How a nanobody grips an SCP domain: one design after another

What part of the target does the binder cover? The target is an SCP domain-containing protein from unclassified Acidobacteriota, and the binder is a nanobody, a single antibody domain. The covered surface combines an exposed strand, parts of two helices and some neighboring loops. It offers backbone for pairing, a few aromatic and greasy patches, and a helix end that carries both positive and negative charge. No binder described here has been made or tested: the structures are computed, and every effect on binding is a prediction.

The target's sequence: MSMERRAFELINEQRHANGLRPFEWDEDLCRMARALSGQMASQNFFNHVTPDGRDMTARAHSNGIMHWRALGENIAYNQGFDDPAGFAVERWMNSAKHRDNILNGYFTRSGIGVARSSDGRVFFTQVFITR
The starting binder's sequence: QVQLVESGGGLVQAGGSLRLSCAASRSISLMDRMGWYRQAPGKQRELVADIDSDGNTNYADSVKGRFTIARDNAKNTAYLQMNSLKPEDTAVYYCNAIRDGYSSLVLWGQGTQVTVSS

Predicted complex (target, then binder):
Amino acid sequence: MSMERRAFELINEQRHANGLRPFEWDEDLCRMARALSGQMASQNFFNHVTPDGRDMTARAHSNGIMHWRALGENIAYNQGFDDPAGFAVERWMNSAKHRDNILNGYFTRSGIGVARSSDGRVFFTQVFITR
Amino acid sequence: QVQLVESGGGLVQAGGSLRLSCAASRSISLMDRMGWYRQAPGKQRELVADIDSDGNTNYADSVKGRFTIARDNAKNTAYLQMNSLKPEDTAVYYCNAIRDGYSSLVLWGQGTQVTVSS
Repeated sequence: MSMERRAFELINEQRHANGLRPFEWDEDLCRMARALSGQMASQNFFNHVTPDGRDMTARAHSNGIMHWRALGENIAYNQGFDDPAGFAVERWMNSAKHRDNILNGYFTRSGIGVARSSDGRVFFTQVFITR
Repeated sequence: QVQLVESGGGLVQAGGSLRLSCAASRSISLMDRMGWYRQAPGKQRELVADIDSDGNTNYADSVKGRFTIARDNAKNTAYLQMNSLKPEDTAVYYCNAIRDGYSSLVLWGQGTQVTVSS
């Protein structure tokens, strides 16, 4: 199982445990998420805004994601864990603002993107949407 | 499940006043910036006013001196007081809320109609 699918399954387990419908897997959101994780890993930064100044809304537009009522994004990285996806989700659930996105009943679809840097850090991005 | 609840729109005569409210769900963390955009038929959506969690405000030139934005952080709610309304203020008013940082979130309301009759 890929780290992307494992993180997604763990997140939907958290939603189930909190009485929420699971997110639907969205390939467009995964593409957006992979793009950011890849940039963070290759360009050595950790931010929702890329070095060329693109924020989350601009990055959504660049990935063809145009019509939405709500858009959210969580980022994380870790290094040296046997289960990087499990650790990322645990850390998100222990952060109030990250948990707010994961447990938001208004969001219906989500995507995960993972990238590993040359120094062994594993970057995770999760994007959430309500159309 | 609605994350932003807008209220206070309606029909009013020129020179009148309306007060819009936009409440973010109490189940979400404090939003860093809240405000309103408006869109008249055939026009682009434009910023009207916004306010950050510290109380710093921005206004469109067309509404300065007539509209006042305020917020109540404890309720995660913003208010737009619209005085001296003109027919040109007629539009759908959309609430917008933004949270920045490592967990990013952007929300849009469904909009509330404001109609100013002459």

How does the starting binder sit there? Residues are numbered straight along each chain, not by an antibody scheme. Most contacts come from the binder's third loop, CDR3. The backbones of its Ser104, Val106 and Trp108 (the last just past the loop) hydrogen-bond with the backbones of the target's Glu73, Leu71 and Arg69. Binder Arg99 forms a salt bridge with the target's Asp100, and binder Ser103 hydrogen-bonds around the target's Asn74, Lys97 and Asn101. Binder Ser29, in CDR1, also reaches the target's Asp100.

What happens with lysine in place of Ser27 and glutamine in place of Leu107? Predicted binding is unchanged, so the best design so far remains the starting one. Lys27, in CDR1, settles on no target residue. Gln107, in CDR3, still touches the target's Ala70, as leucine does, and adds Tyr106. Elsewhere, binder Arg26 gains a salt bridge with the target's Asp100, while Gln3 and Ser29 lose hydrogen bonds. These gains and losses may roughly cancel.

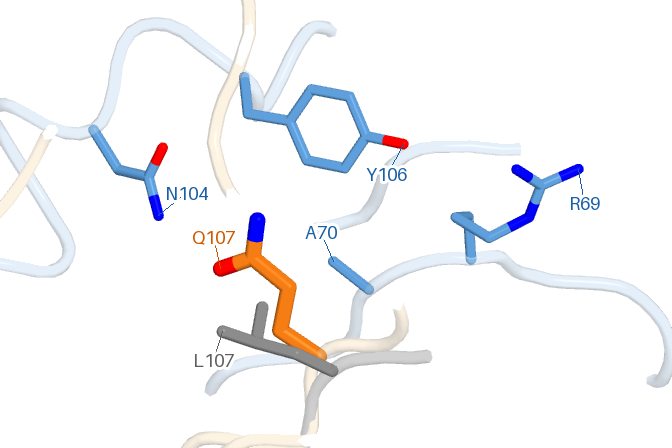
Glutamine in place of Leu107, with the old side chain gray, the new one orange, and the target's Arg69, Ala70, Asn104 and Tyr106 blue. Each close-up shows one of several predicted models, with close polar atoms joined by dashes; a bond that most other predictions lack is treated as absent in the text.

What if tyrosine takes the place of Ser104 and tryptophan the place of Leu107? This pair of mutations is computed to be harmless, neither gaining nor losing, and neither is kept. Tyr104 repeats every contact of the serine: the target's His48 and Met56, plus backbone bonds to Glu73 and Asn101. Trp107 gives up the target's Ala70 for Tyr106, perhaps one aromatic ring favoring another, but that exchange brings no predicted benefit here.

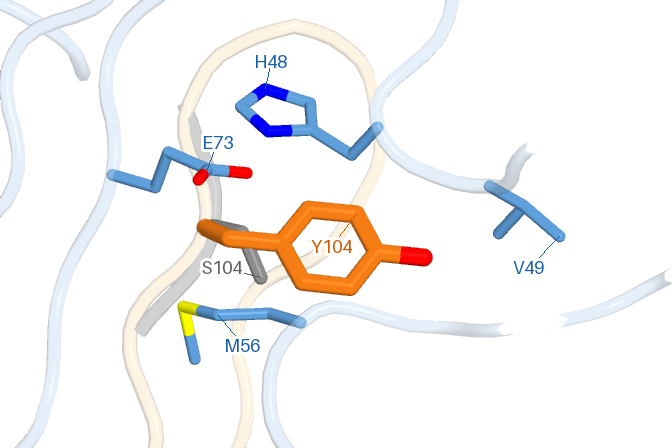
Tyrosine in place of Ser104, near the target's His48, Val49, Met56 and Glu73.

Does histidine in place of Ser103 suit the middle of CDR3? It is predicted to be harmful, and the starting binder stays in place. The serine's side chain hydrogen-bonds with the target's Asn74 and Asn101 and with the backbone of Lys97. His103 still lies against the target's Lys97 and His98, but its hydrogen bonds, to His48 and Asn101, now come from its backbone. As this is the only mutation, the cost belongs to it, and the larger ring probably cannot replace the small hydroxyl's bonds.

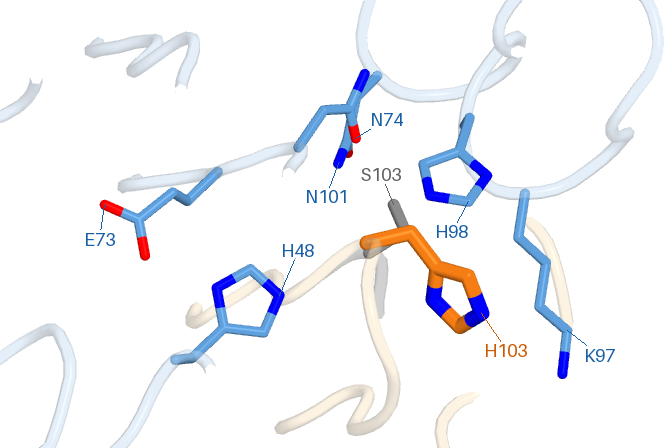
Histidine in place of Ser103, with the target's His48, Glu73, Asn74, Lys97, His98 and Asn101.

Can leucine replace Arg99 while arginine replaces Tyr102? Predicted binding is about the same, and neither mutation is carried forward. Leu99 keeps only its packing against the target's Lys97, losing the salt bridge with Asp100 and the hydrogen bonds to Asn101 and the Lys97 backbone. Arg102 holds all the tyrosine's contacts, with the target's Phe46, His48 and His98. So much lost at 99 would suggest a penalty, and the contacts do not show what makes up for it.

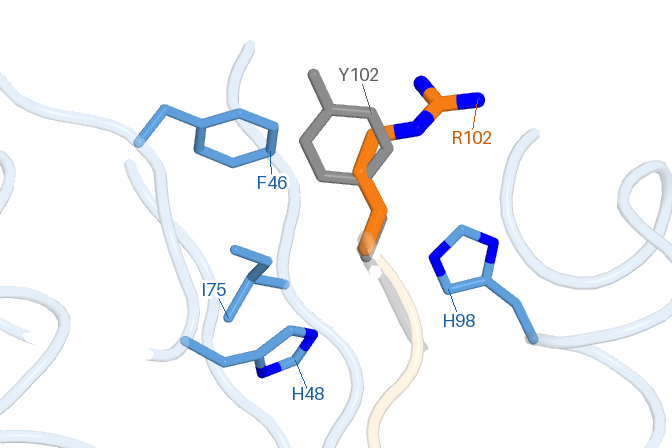
Arginine in place of Tyr102, beside the target's Phe46, His48, Ile75 and His98.

How does tyrosine in place of Ser104 fare when tryptophan also replaces Val106? Together they are computed to be strongly unfavorable, and the best design so far does not change. Tyr104 again matches the serine contact for contact. Trp106 keeps its backbone pairing with the target's Leu71 and its packing on Trp68, but loses Met56. Since Tyr104 was harmless in other company, suspicion falls on Trp106, whose bulk may be too much for the space valine fills, though the pair is never separated.

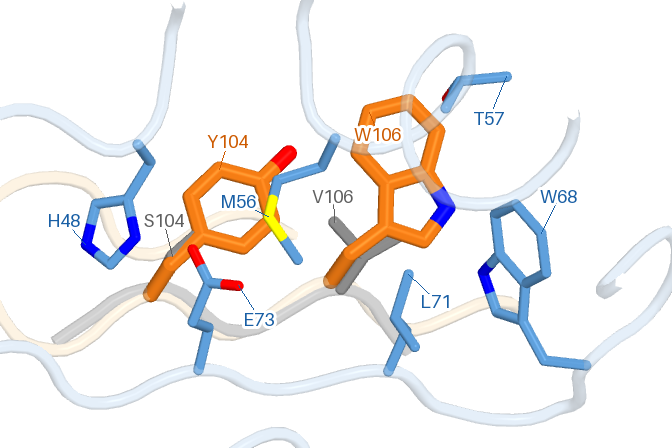
Tyrosine in place of Ser104 and tryptophan in place of Val106, with the target's His48, Met56, Thr57, Trp68, Leu71 and Glu73.

What follows from phenylalanine in place of Gly101 and asparagine in place of Ser103? The change is predicted to be neutral, and the starting binder is still the one to beat. Yet neither new residue settles on the target: Phe101 loses the glycine's backbone bond to His48, and Asn103 loses all the serine's contacts. Binder Arg99 also drops its hydrogen bonds. The remaining contacts give no reason for binding to hold level, so this result says little about either position.

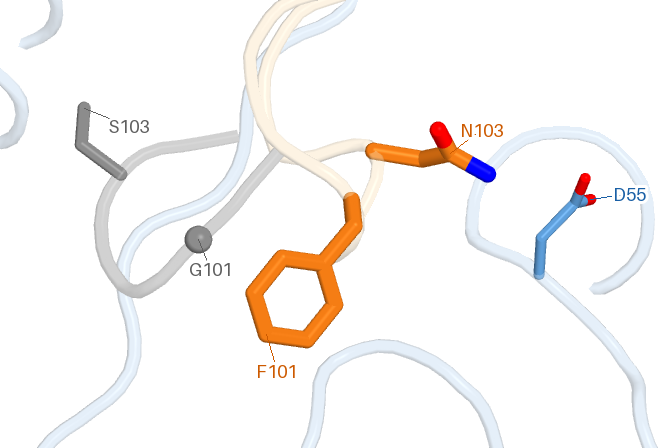
Asparagine in place of Ser103 and phenylalanine in place of Gly101, with the old binder laid onto the new pose and the target's Asp55 drawn.

And leucine in place of Arg99 together with isoleucine in place of Gly101? Here predicted binding is reduced, so both mutations are dropped. Leu99 now touches nothing steadily, and Ile101 lacks the glycine's backbone bond to the target's His48. Their neighbors suffer too: Tyr102 loses a backbone bond to the target's His98, and Ser103 its bond to Asn74. A greasy side chain cannot form arginine's salt bridge with Asp100, which may contribute, but Leu99 was tolerated beside Arg102, so the blame stays shared.

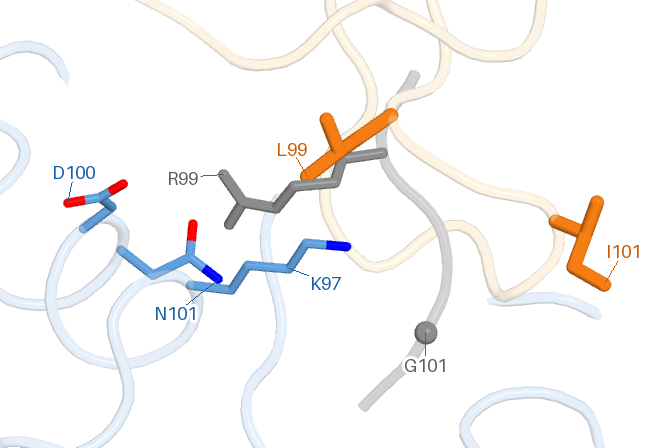
Leucine in place of Arg99 and isoleucine in place of Gly101, near the target's Lys97, Asp100 and Asn101.

What do leucine in place of Tyr102 and asparagine in place of Ser104 do? They are predicted to be helpful as a pair, and both enter the best design so far. Leu102 gives up the tyrosine's packing on the target's Phe46 but keeps the backbone bonds to His48 and His98. Asn104 has the same contacts as the serine. Nothing in this list accounts for the gain, nor does it show which mutation brings it.

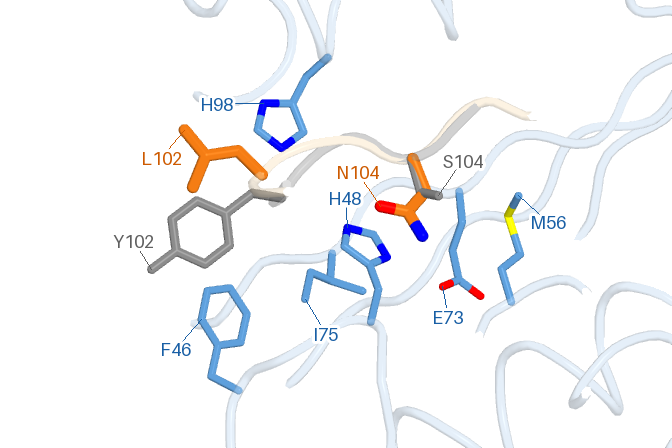
Asparagine in place of Ser104 and leucine in place of Tyr102, with the target's Phe46, His48, Met56, Glu73, Ile75 and His98.

From there, what if leucine replaces the new Asn104 and isoleucine replaces Leu105? The two are computed to be unfavorable, and Asn104 and Leu105 stay. Leu104 keeps all the asparagine's contacts, and Ile105 even adds the target's Gly72 to its packing on Phe107. On contacts alone this should be no worse, so the reason remains hidden.

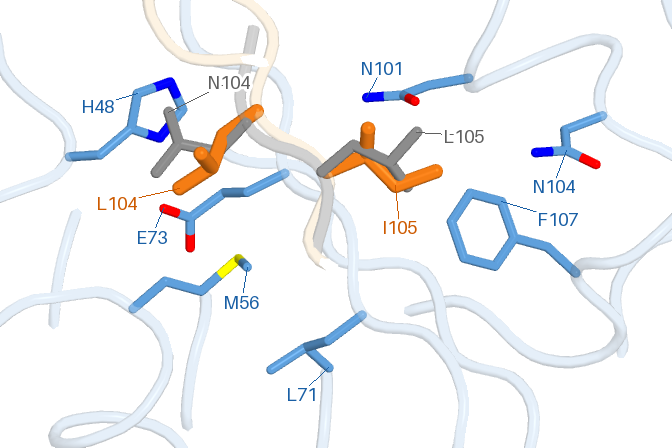
Leucine in place of Asn104 and isoleucine in place of Leu105, with the target's His48, Met56, Leu71, Glu73, Asn101, Asn104 and Phe107.

Is glutamate tolerable in place of Ser29, which bonds to the target's negatively charged Asp100? It is predicted to improve binding, and this single mutation joins the best design so far. Glu29 itself no longer holds the target, as might be expected of one negative charge near another. Instead, binder Arg26 forms a salt bridge with Asp100, and Leu30 packs there too. That opposite-charge pairing may help, though it also appeared in earlier designs that gained nothing.

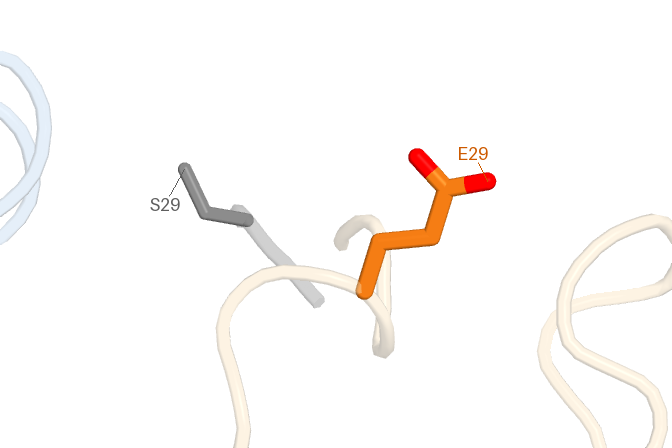
Glutamate in place of Ser29, with the old binder laid onto the new pose and no target residue close enough to be drawn.

Would threonine in place of Ser103, which adds only a methyl group, pass unnoticed? No: it is computed to be unfavorable, and the serine stays. Thr103 still packs on the target's Lys97 and His98, but the hydrogen bonds to Asn74, Asn101 and the Lys97 backbone are gone. As with histidine, the likeliest cause is the loss of those polar contacts.

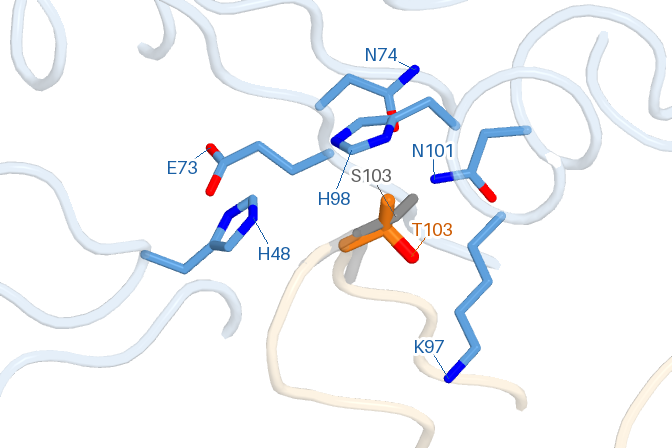
Threonine in place of Ser103, with the target's His48, Glu73, Asn74, Lys97, His98 and Asn101.

Can lysine stand in for Arg99 while histidine replaces Asn104? Predicted binding falls sharply, and the best design so far keeps its arginine and asparagine. Lys99 retains the salt bridge with the target's Asp100, but not the arginine's other contacts with Lys97 and Asn101. Arg26 loses its own salt bridge, leaving Glu29 close to the like-charged Asp100. That weaker charge balance may be part of the cost. His104 repeats the asparagine's contacts, yet cannot be cleared.

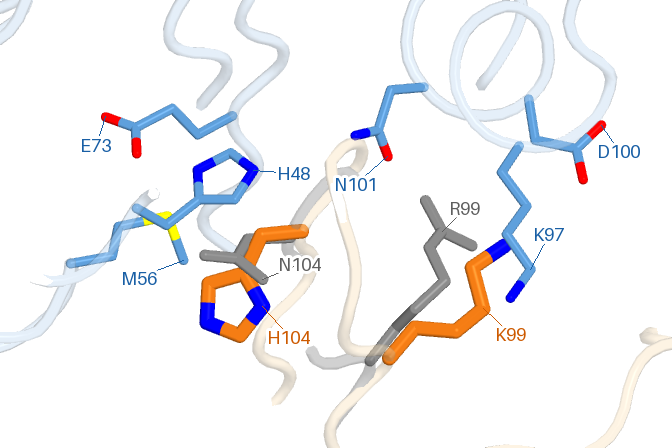
Histidine in place of Asn104 and lysine in place of Arg99, with the target's His48, Met56, Glu73, Lys97, Asp100 and Asn101.

What about phenylalanine in place of Met31 and tyrosine in place of Leu107? This combination is predicted to be favorable, and both mutations are carried forward. Phe31, in CDR1, touches the target no more than the methionine did. Tyr107 keeps the packing on the target's Ala70, adds Tyr106 and hydrogen-bonds with Asn104. A side chain both aromatic and polar plausibly suits this spot, but Phe31 may also contribute.

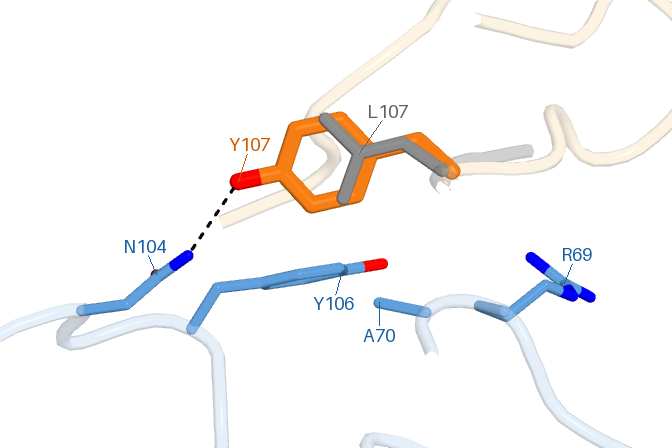
Tyrosine in place of Leu107, with the target's Arg69, Ala70, Asn104 and Tyr106.

What if Asn104 returns to serine and glutamate replaces Val106? The result is computed to be strongly harmful, so neither is kept. Ser104 has the same contacts as the asparagine. Glu106 keeps its backbone pairing with the target's Leu71 and gains a hydrogen bond to Trp68, but loses the valine's packing on Met56 and Trp68. Binder Trp108 also lets go of Trp68. A charge is probably a poor fit for this greasy patch, though the serine came along with it.

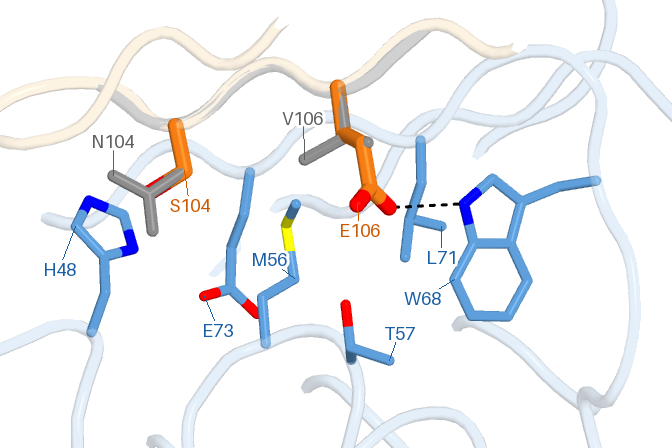
Serine in place of Asn104 and glutamate in place of Val106, with the target's His48, Met56, Thr57, Trp68, Leu71 and Glu73.

And leucine at two places, for Asn104 and for Tyr107? Predicted binding is much reduced, and the best design so far stands. Leu104 once more copies the asparagine's contacts. Leu107 keeps the target's Ala70 but loses the tyrosine's packing on Tyr106 and hydrogen bond to Asn104, a loss that may explain part of the drop.

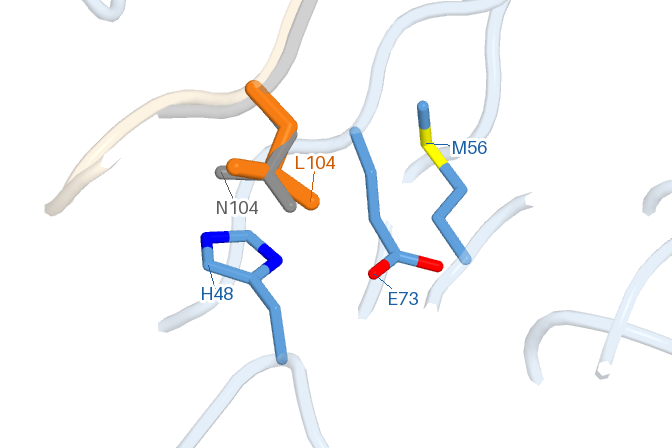
Leucine in place of Asn104, with the target's His48, Met56 and Glu73.

Which binder is the overall best? It is the one with Glu29, Phe31, Leu102, Asn104 and Tyr107, and it is predicted to bind far better than the start.

The final binder's sequence: QVQLVESGGGLVQAGGSLRLSCAASRSIELFDRMGWYRQAPGKQRELVADIDSDGNTNYADSVKGRFTIARDNAKNTAYLQMNSLKPEDTAVYYCNAIRDGLSNLVYWGQGTQVTVSS

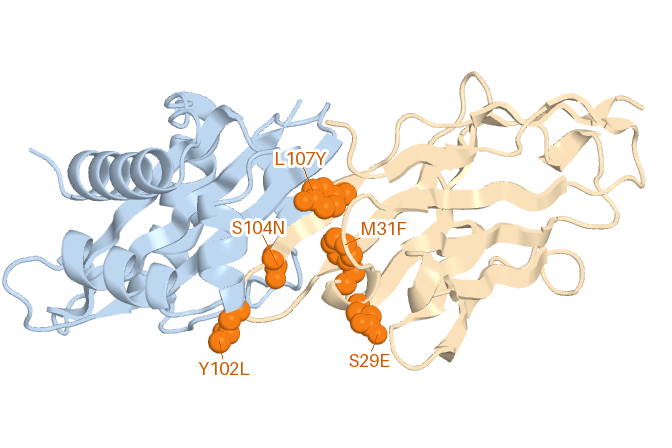
The whole final complex, with the target pale blue, the binder pale orange, and the side chains that differ from the start shown as orange spheres.

What, then, does this target want from a binder? The predictions favor a CDR3 whose backbone pairs with the target's strand from Arg69 to Glu73, with particular side chains between. Position 103 most clearly wants serine, small and able to hydrogen-bond: histidine and threonine each cost binding alone, though asparagine beside Phe101 did not. Position 106 seems to want a compact greasy residue such as valine, since designs with tryptophan or glutamate there fell far, always with a second mutation. Position 107 appears to favor tyrosine over leucine, while glutamine and tryptophan brought no gain.

At position 99, arginine is the safe choice: leucine gave mixed results, and lysine came with a large loss. At 104, asparagine sits in the best binder and both designs with leucine did worse, but its contacts never vary, so the reason is open. Leucine at 102 and phenylalanine at 31 are supported only in company. In CDR1, glutamate at 29 is favored on its own, perhaps because Arg26 then meets the target's Asp100. What to avoid, as far as the predictions go, is losing the hydrogen bonds of Ser103, or putting bulk or charge where Val106 sits.